# Antibody Fv variants against a HicB family antitoxin

The target was the type II toxin-antitoxin system HicB family antitoxin from the Terrabacteria group.

Target sequence: MTRNKDLSYYLSLPYTIELIPDEDGFWFAQIPLLRGCMTQGASRAEALEMLDDAKRLWLESALARGIPIPEPAVARSAR

Starting heavy and light chains, each numbered sequentially: VH: QVQLVQSGAEVKKPGASVKVSCKASGYTFTYADIHWVRQAPGQGLEWMGYINPYNGLTKYNEKFKGKATMTSDTSASTAYMELSSLRSDDTAVYYCARRPQTPDGSPYWGQGTTVTVSS VL: DIVMTQSPSTLSASVGDRVTITCKASQSINEDLAWYQQKPGKAPKLLISDASTLQSGVPSRFSGSGSGTEFTLTISSLQPDDFATYFCQQYDTLLWTFGQGTKLEIK

Predicted complex (target, then binder):
Amino acid sequence: MTRNKDLSYYLSLPYTIELIPDEDGFWFAQIPLLRGCMTQGASRAEALEMLDDAKRLWLESALARGIPIPEPAVARSAR
Amino acid sequence: QVQLVQSGAEVKKPGASVKVSCKASGYTFTYADIHWVRQAPGQGLEWMGYINPYNGLTKYNEKFKGKATMTSDTSASTAYMELSSLRSDDTAVYYCARRPQTPDGSPYWGQGTTVTVSS
Amino acid sequence: DIVMTQSPSTLSASVGDRVTITCKASQSINEDLAWYQQKPGKAPKLLISDASTLQSGVPSRFSGSGSGTEFTLTISSLQPDDFATYFCQQYDTLLWTFGQGTKLEIK
Repeated sequence: MTRNKDLSYYLSLPYTIELIPDEDGFWFAQIPLLRGCMTQGASRAEALEMLDDAKRLWLESALARGIPIPEPAVARSAR
Repeated sequence: QVQLVQSGAEVKKPGASVKVSCKASGYTFTYADIHWVRQAPGQGLEWMGYINPYNGLTKYNEKFKGKATMTSDTSASTAYMELSSLRSDDTAVYYCARRPQTPDGSPYWGQGTTVTVSS
Repeated sequence: DIVMTQSPSTLSASVGDRVTITCKASQSINEDLAWYQQKPGKAPKLLISDASTLQSGVPSRFSGSGSGTEFTLTISSLQPDDFATYFCQQYDTLLWTFGQGTKLEIK
């Protein structure tokens, strides 16, 4: 059975994550390719956990509304 | 459909406090920060801060530290902003807003709550 | 903090004019910029998100452009209903900032 790209397909893709400390010692986290997919946590681990939730919300909304979802490049290490 | 419904207008005396509520629906409340924005009469929009409903983490604009206290109740899907020691220059419309977390990139705003402080 | 600077602060124009309002960010905010219209005694109305995406129900004479640090809102043919105050807002980070506003007045 051939399936269209669904939530689990996009959740498996290797999106680049930015994780940036701020001046208050909190951690800003985002997926730049998924604009608006961002959060902040009290630690790196919490910020990443919350980013997974933000990613799911972003992708679910895009799929429900038929909005094109950008996909990460295959090889990024040669930059 | 995402909605943010705020509590009604308040009239207060100087020195009192007020607690504005912002009830969210149409999404999972803990997935997005709730921001508070103020607009005094005839003035622009001022960002006051946000609360992260998942962990209770708050960030305040320095101007409002000690004046505003932001909390949330995840079981009620409601964010709160309390203003203490009210002065006449706290008279303003107070908005809650959810940051964009969707591909359209647009924030969602509550309808605003007018707080009037007068003797 | 990311400082948002609008220009001009006040703009006088006539019905039918083409007007442009500029917003500059102190650092790159990509396309994470919104434009709002506000009339006296009313809540701000979102016109444009993502720098250029026109919101549902907003007249096509409104357009937005820009990326990075410089952004413009353009009204191609000013109508009586367009006399209002306009604000830009960045949401590239969780620390939101707004431009000071541009009051568009009838000449």

All structures and binding effects here were computed, not measured, and would need testing by experiment.

## Round 1: light Asp92Tyr

Light Asp92Tyr, in CDR-L3, left predicted affinity about the same. The aspartate had only grazed target Met38, and the tyrosine found no lasting partner, suggesting that this position contributed little. The starting design remained the parent sequence.

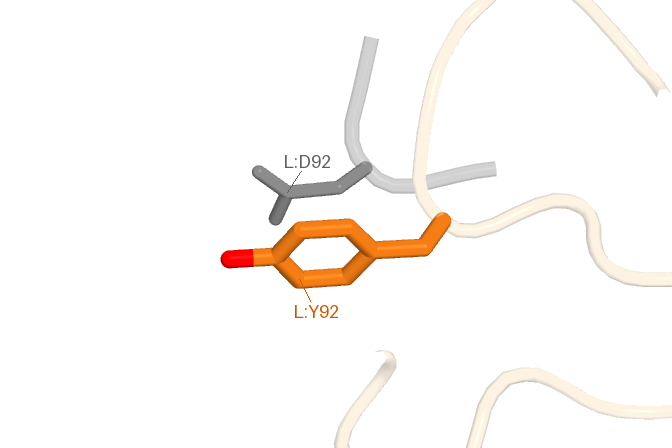
Light Asp92Tyr, with the old side chain gray and the new one orange; target residues, blue in close-ups, are too distant to appear here. The close-ups each come from a single predicted structure, whose polar contacts are dashed; the text follows the consensus of the predictions, so the two can differ.

## Round 2: heavy Asn52Phe

Predicted affinity was higher with heavy Asn52Phe in CDR-H2, and the replacement was kept. The asparagine had hydrogen-bonded to the backbone of target Gln40, whereas the ring lay against target Gln40 and Met50. Burying nonpolar surface probably outweighed the loss of that bond and of a salt bridge between light Asp50 and target Arg35.

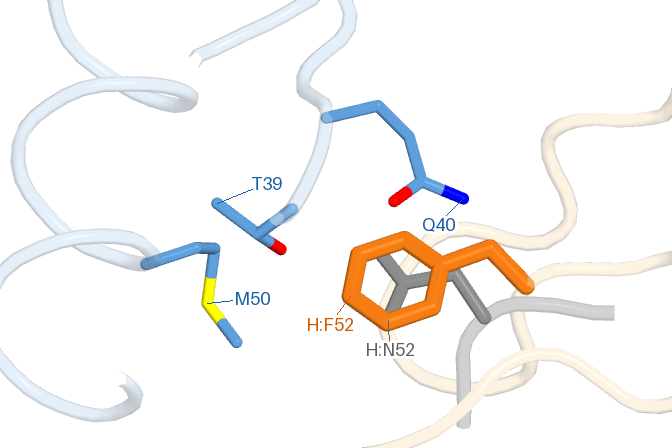
Heavy Asn52Phe with target Thr39, Gln40 and Met50.

## Round 3: heavy Asp104Thr

The predicted effect of heavy Asp104Thr, in CDR-H3, was neutral. The aspartate had brushed target Arg65 and Ile67, while the threonine hydrogen-bonded to that arginine. Such a bond may only have repaid the cost of displacing water. Aspartate was retained.

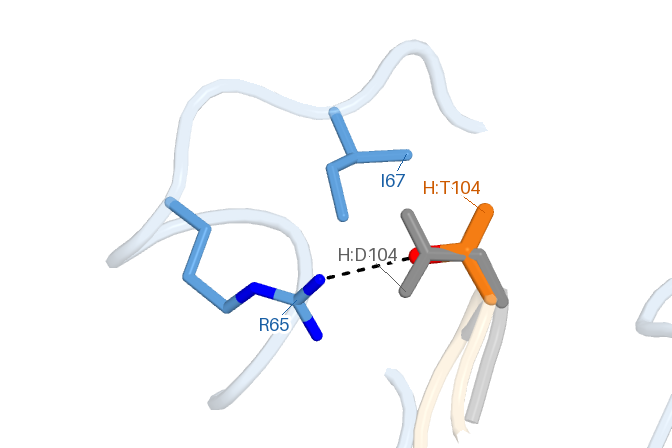
Heavy Asp104Thr beside target Arg65 and Ile67.

## Round 4: heavy Gln101Asn and light Glu31Ile

Heavy Gln101Asn in CDR-H3 and light Glu31Ile in CDR-L1 were together favored by the calculation, and both entered the parent sequence. The glutamine had rested on target Leu57; the shorter asparagine instead met target Ala54 and hydrogen-bonded to the backbone of target Met38. The light replacement traded a salt bridge with target Arg35 for packing against it, while light Asp50 regained its own bridge to that arginine. Either replacement could have supplied the benefit, since neither was tried alone.

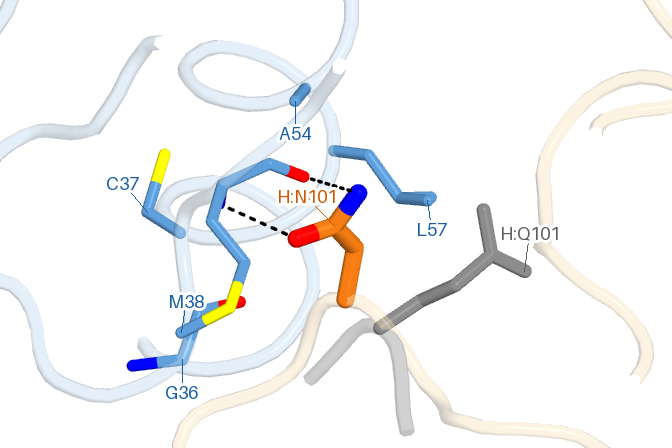
Heavy Gln101Asn among target Gly36, Cys37, Met38, Ala54 and Leu57.

## Round 5: light Thr93Ala

Light Thr93Ala, in CDR-L3, lowered predicted affinity and was dropped. Both residues made only marginal contact with target Met38, so the local contacts did not explain the result. The cost may have been indirect, as heavy Asn101 lost its hold on target Met38 and Ala54.

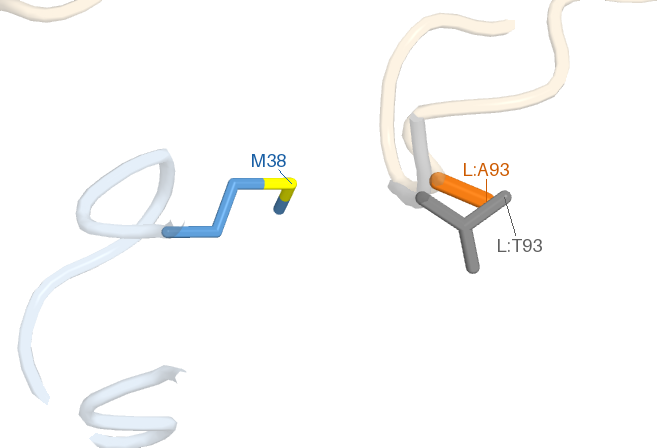
Light Thr93Ala near target Met38.

## Round 6: heavy Tyr31Asp

For heavy Tyr31Asp, in CDR-H1, the predicted effect was positive. The tyrosine had no stable target contact in the parent sequence, but the aspartate settled against Leu57 on a target helix, perhaps because it fitted there more easily. Elsewhere, heavy framework Lys65 gained a salt bridge to target Asp24, and heavy Asn101 lost its bond to target Met38. The replacement was carried forward.

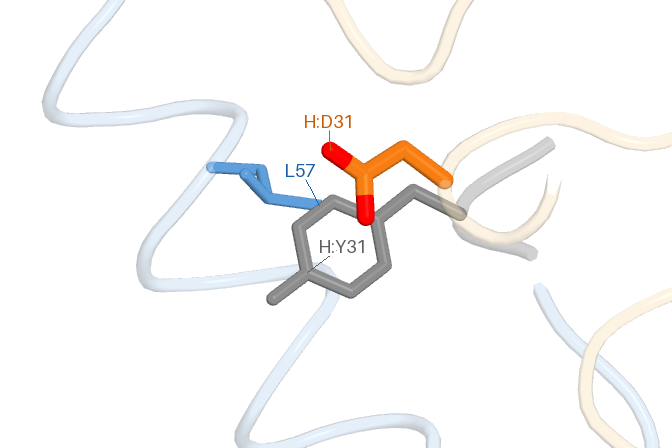
Heavy Tyr31Asp next to target Leu57.

## Round 7: heavy Thr102Tyr

The calculation disfavored heavy Thr102Tyr in CDR-H3, so threonine stayed. It had sat against Ser61 on the target helix, whereas tyrosine reached toward target loop residues Arg35 and Gly36. Heavy Asn101 also came away from target Ala54, and heavy Phe52 from target Thr39, suggesting that the large ring disturbed the surrounding fit.

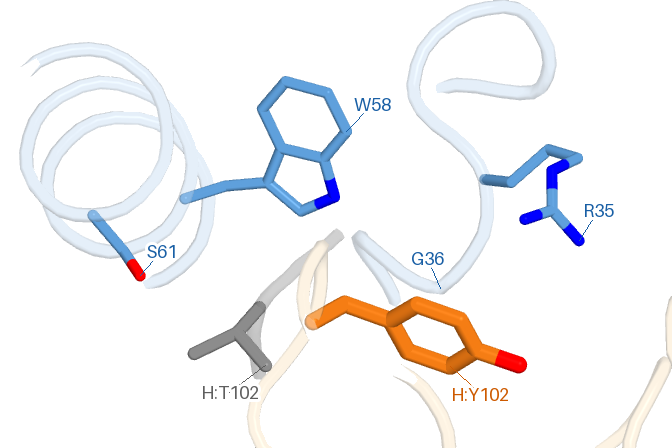
Heavy Thr102Tyr with target Arg35, Gly36, Trp58 and Ser61.

## Round 8: light Asp32Tyr

Predicted affinity was far lower with light Asp32Tyr in CDR-L1. The aspartate had both packed against target Arg35 and formed a salt bridge with it, and tyrosine preserved only the packing. Losing the charge pairing was the likeliest cause, and the parent sequence was unchanged.

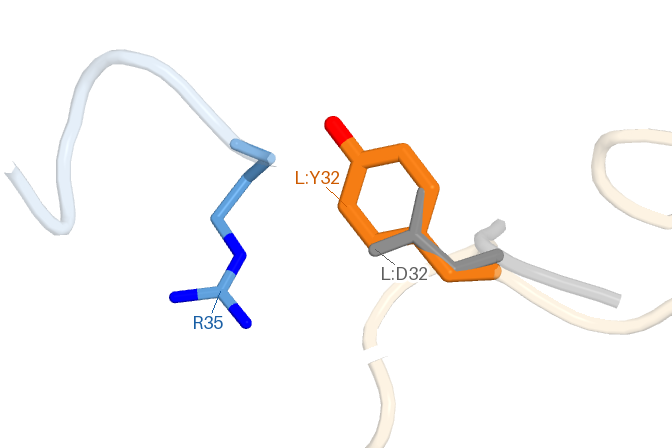
Light Asp32Tyr beside target Arg35.

## Round 9: heavy Asp104Tyr

Heavy Asp104Tyr, in CDR-H3, had a negative predicted effect and was set aside. The aspartate had no persistent contact in this parent sequence, while the tyrosine leaned on target Ile67, so the contacts did not account for the decline. Since threonine had been tolerated earlier, bulk seemed a more plausible cause than lost charge.

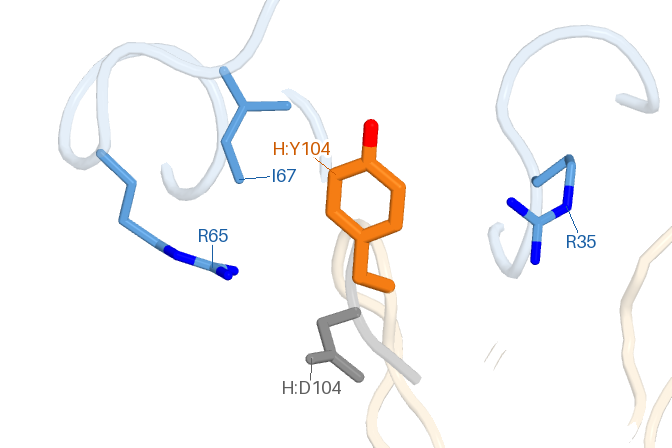
Heavy Asp104Tyr with target Arg35, Arg65 and Ile67.

## Round 10: heavy Tyr50Leu and Leu57Trp

The CDR-H2 pair heavy Tyr50Leu and Leu57Trp was strongly disfavored by the calculation, and neither was kept. Heavy Tyr50 had packed against and hydrogen-bonded to target Gln40, but leucine there made no consistent contact. The tryptophan still met target Phe26 and Gln40, yet missed target Gly41 and Ala42, which heavy Leu57 had covered. Bonds from heavy Asn55 and Arg99 to the backbone of target Gln40 and Met38, respectively, also disappeared. The fit along this strand apparently loosened, though the two effects could not be separated.

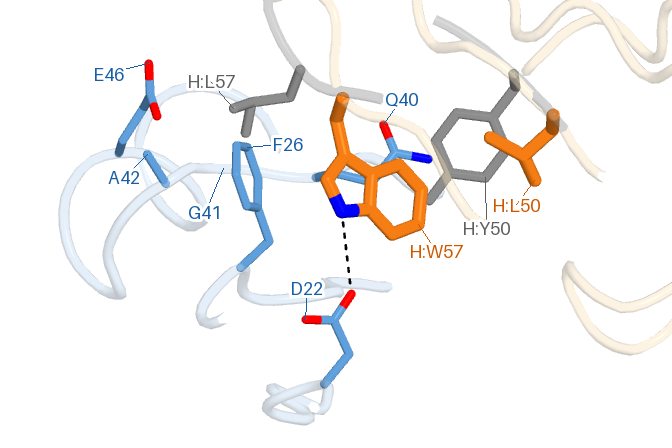
Heavy Tyr50Leu and Leu57Trp with target Asp22, Phe26, Gln40, Gly41, Ala42 and Glu46.

## Round 11: heavy Tyr50Phe and Arg99Gly

Combining heavy Tyr50Phe in CDR-H2 with heavy Arg99Gly in CDR-H3 gave lower predicted affinity. Phenylalanine packed against target Phe28 and Gln40 but lacked the hydroxyl that had bonded to the latter. Glycine gave up the arginine's hydrogen bonds to the backbone of target Gly36 and Met38, along with its packing on that methionine. Either loss could have mattered, and both replacements were discarded.

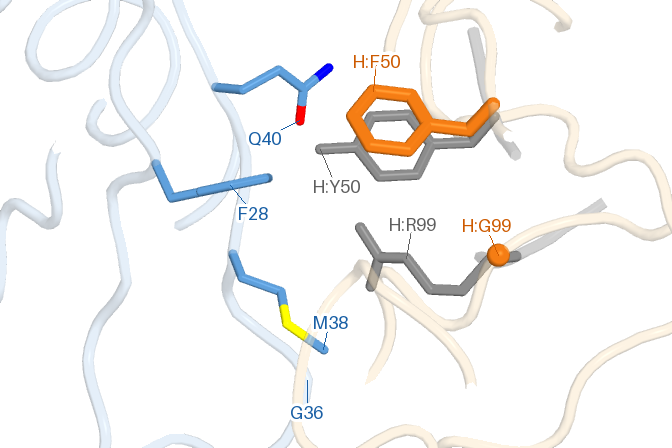
Heavy Tyr50Phe and Arg99Gly with target Phe28, Gly36, Met38 and Gln40.

## Round 12: heavy Asp31Gly

The predicted effect of heavy Asp31Gly, in CDR-H1, was negative, and aspartate remained. Removing the side chain ended the contact with target Leu57, and the bridge from heavy Lys65 to target Asp24 also went. Like the earlier tyrosine, glycine failed to engage the helix, which may explain why both ranked below aspartate.

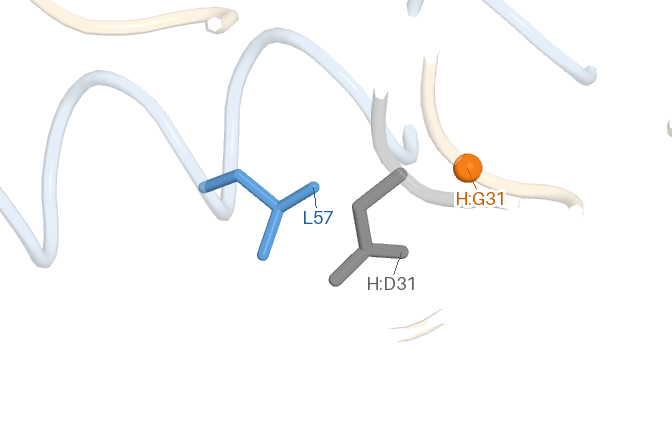
Heavy Asp31Gly near target Leu57.

## Round 13: heavy Pro103Tyr

With heavy Pro103Tyr in CDR-H3, predicted affinity was much lower. Proline had nestled among target Trp58, Ala62 and Ile67; tyrosine lost the alanine contact, while heavy Phe52 and Asn55 lost contacts with target Thr39 and Gln40. The compact proline ring probably both matched this hydrophobic patch and held the loop in shape. It stayed in the parent sequence.

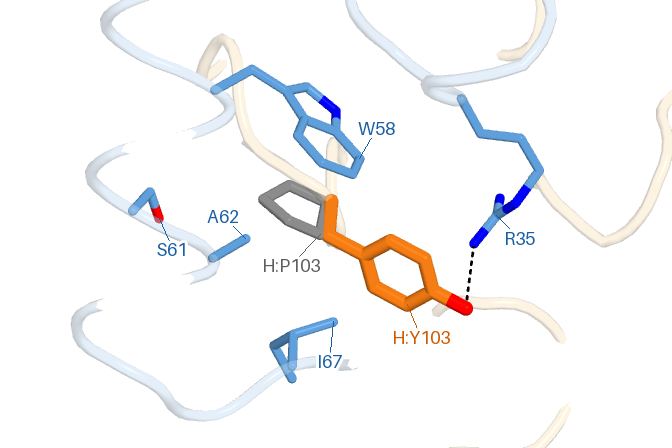
Heavy Pro103Tyr among target Arg35, Trp58, Ser61, Ala62 and Ile67.

## Round 14: heavy Asp31Leu and light Thr93Val

Heavy Asp31Leu in CDR-H1, paired with light Thr93Val in CDR-L3, was disfavored by the calculation. Leucine kept the contact with target Leu57 and added target Asp53, while valine lost the threonine's faint touch on target Met38. Heavy Lys65 and Asn101 parted from target Asp24 and Ala54. A nonpolar group beside a carboxylate may have been costly, but light Thr93 had also been sensitive to change on its own. Neither replacement was adopted.

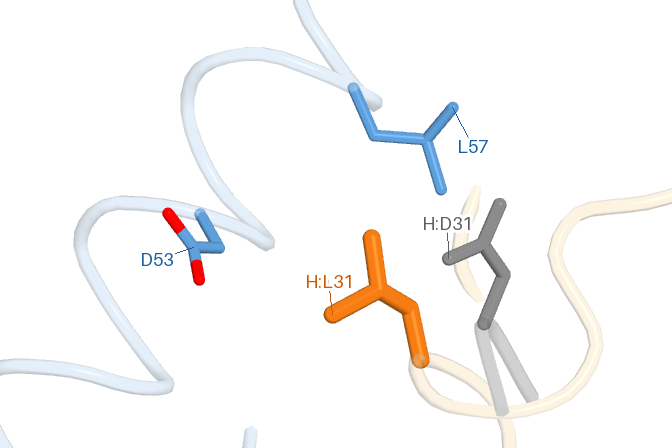
Heavy Asp31Leu beside target Asp53 and Leu57.

## Round 15: heavy Leu57Gln

Heavy Leu57Gln, in CDR-H2, had a large negative predicted effect and was not retained. Leucine had spanned target Phe26, Gln40, Gly41 and Ala42, but glutamine held only the phenylalanine. Heavy Phe52, Asn55 and Arg99 also lost contacts along target Met38 to Gln40. A flexible polar amide was presumably a poor substitute for a branched hydrocarbon on this surface.

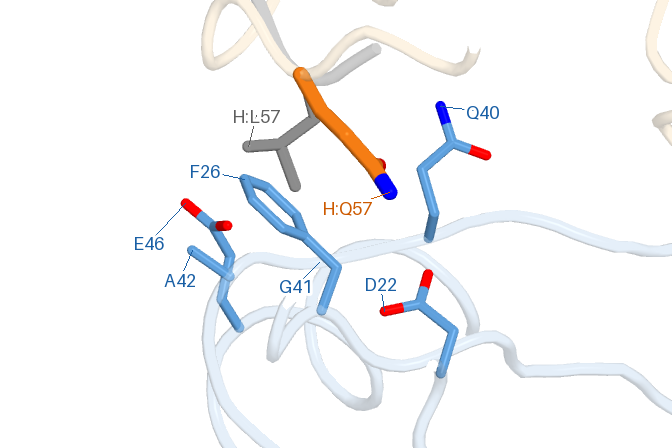
Heavy Leu57Gln with target Asp22, Phe26, Gln40, Gly41, Ala42 and Glu46.

## Round 16: heavy Tyr54Lys

Heavy Tyr54Lys, in CDR-H2, gave higher predicted affinity and joined the parent sequence. Lysine preserved the tyrosine's packing against target Met50 and added a salt bridge to target Asp53. Its hydrocarbon stem and charged tip appeared well matched to these neighboring nonpolar and acidic helix residues.

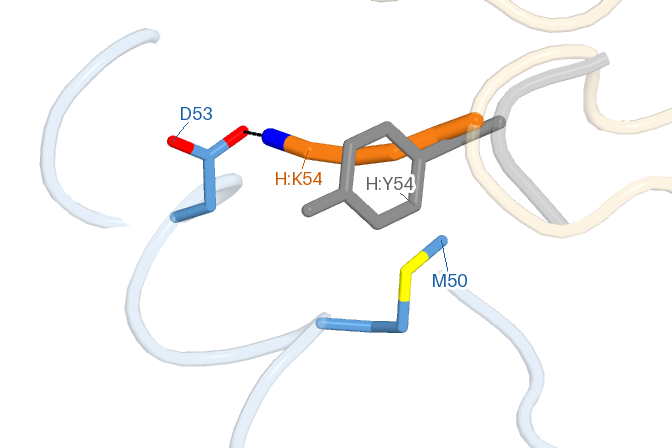
Heavy Tyr54Lys next to target Met50 and Asp53.

## Round 17: light Asp50Gln

Predicted affinity was essentially unchanged by light Asp50Gln in CDR-L2, and aspartate was kept. Its salt bridge to target Arg35 gave way to a glancing contact, and heavy Lys59 and Lys65 lost their bridges to target Asp24. The contacts did not explain why this cost so little, although light Asp32 may have been a sufficient partner for the arginine.

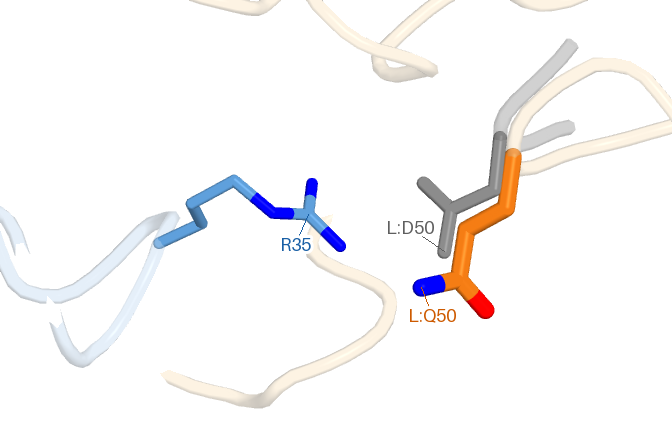
Light Asp50Gln near target Arg35.

## The final design

The best design came from round 16 and had far higher predicted affinity than the start, with a confidently modelled interface. It carried heavy Tyr31Asp, Asn52Phe, Tyr54Lys and Gln101Asn, together with light Glu31Ile.

Final sequence: VH: QVQLVQSGAEVKKPGASVKVSCKASGYTFTDADIHWVRQAPGQGLEWMGYIFPKNGLTKYNEKFKGKATMTSDTSASTAYMELSSLRSDDTAVYYCARRPNTPDGSPYWGQGTTVTVSS VL: DIVMTQSPSTLSASVGDRVTITCKASQSINIDLAWYQQKPGKAPKLLISDASTLQSGVPSRFSGSGSGTEFTLTISSLQPDDFATYFCQQYDTLLWTFGQGTKLEIK

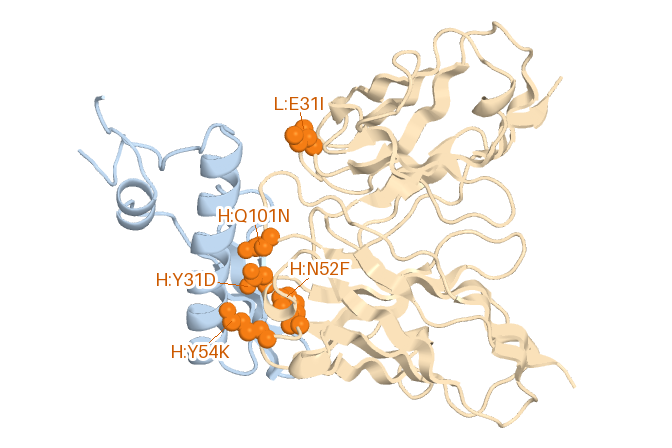
The whole final complex, with the target pale blue, the binder pale orange and side chains that differ from the start as orange spheres.

## What the predictions favored for this target

Along the target strand from Met38 to Gly41, the predictions favored hydrophobic packing from heavy Phe52 and especially Leu57. Heavy Tyr50, Asn55 and Arg99 supplied hydrogen bonds there, although their individual contributions were not isolated.

On the target helix, the calculation preferred a positive charge at heavy 54 facing target Asp53, and otherwise compact side chains: heavy Asp31, Thr102 and above all Pro103. Heavy Asn101 fitted this pattern but was favored only as a pair with light Ile31. At target Arg35, an acidic residue appeared important at light 32 and dispensable at light 50.

The predictions argued against tyrosine at heavy 102 to 104 or light 32, polar glutamine at heavy 57, and trimming heavy 31 to glycine or light 93 to alanine. Added contacts from heavy 104 brought no predicted gain, so preserving the fit across strand, helix and loop appeared to matter more than extending its edge.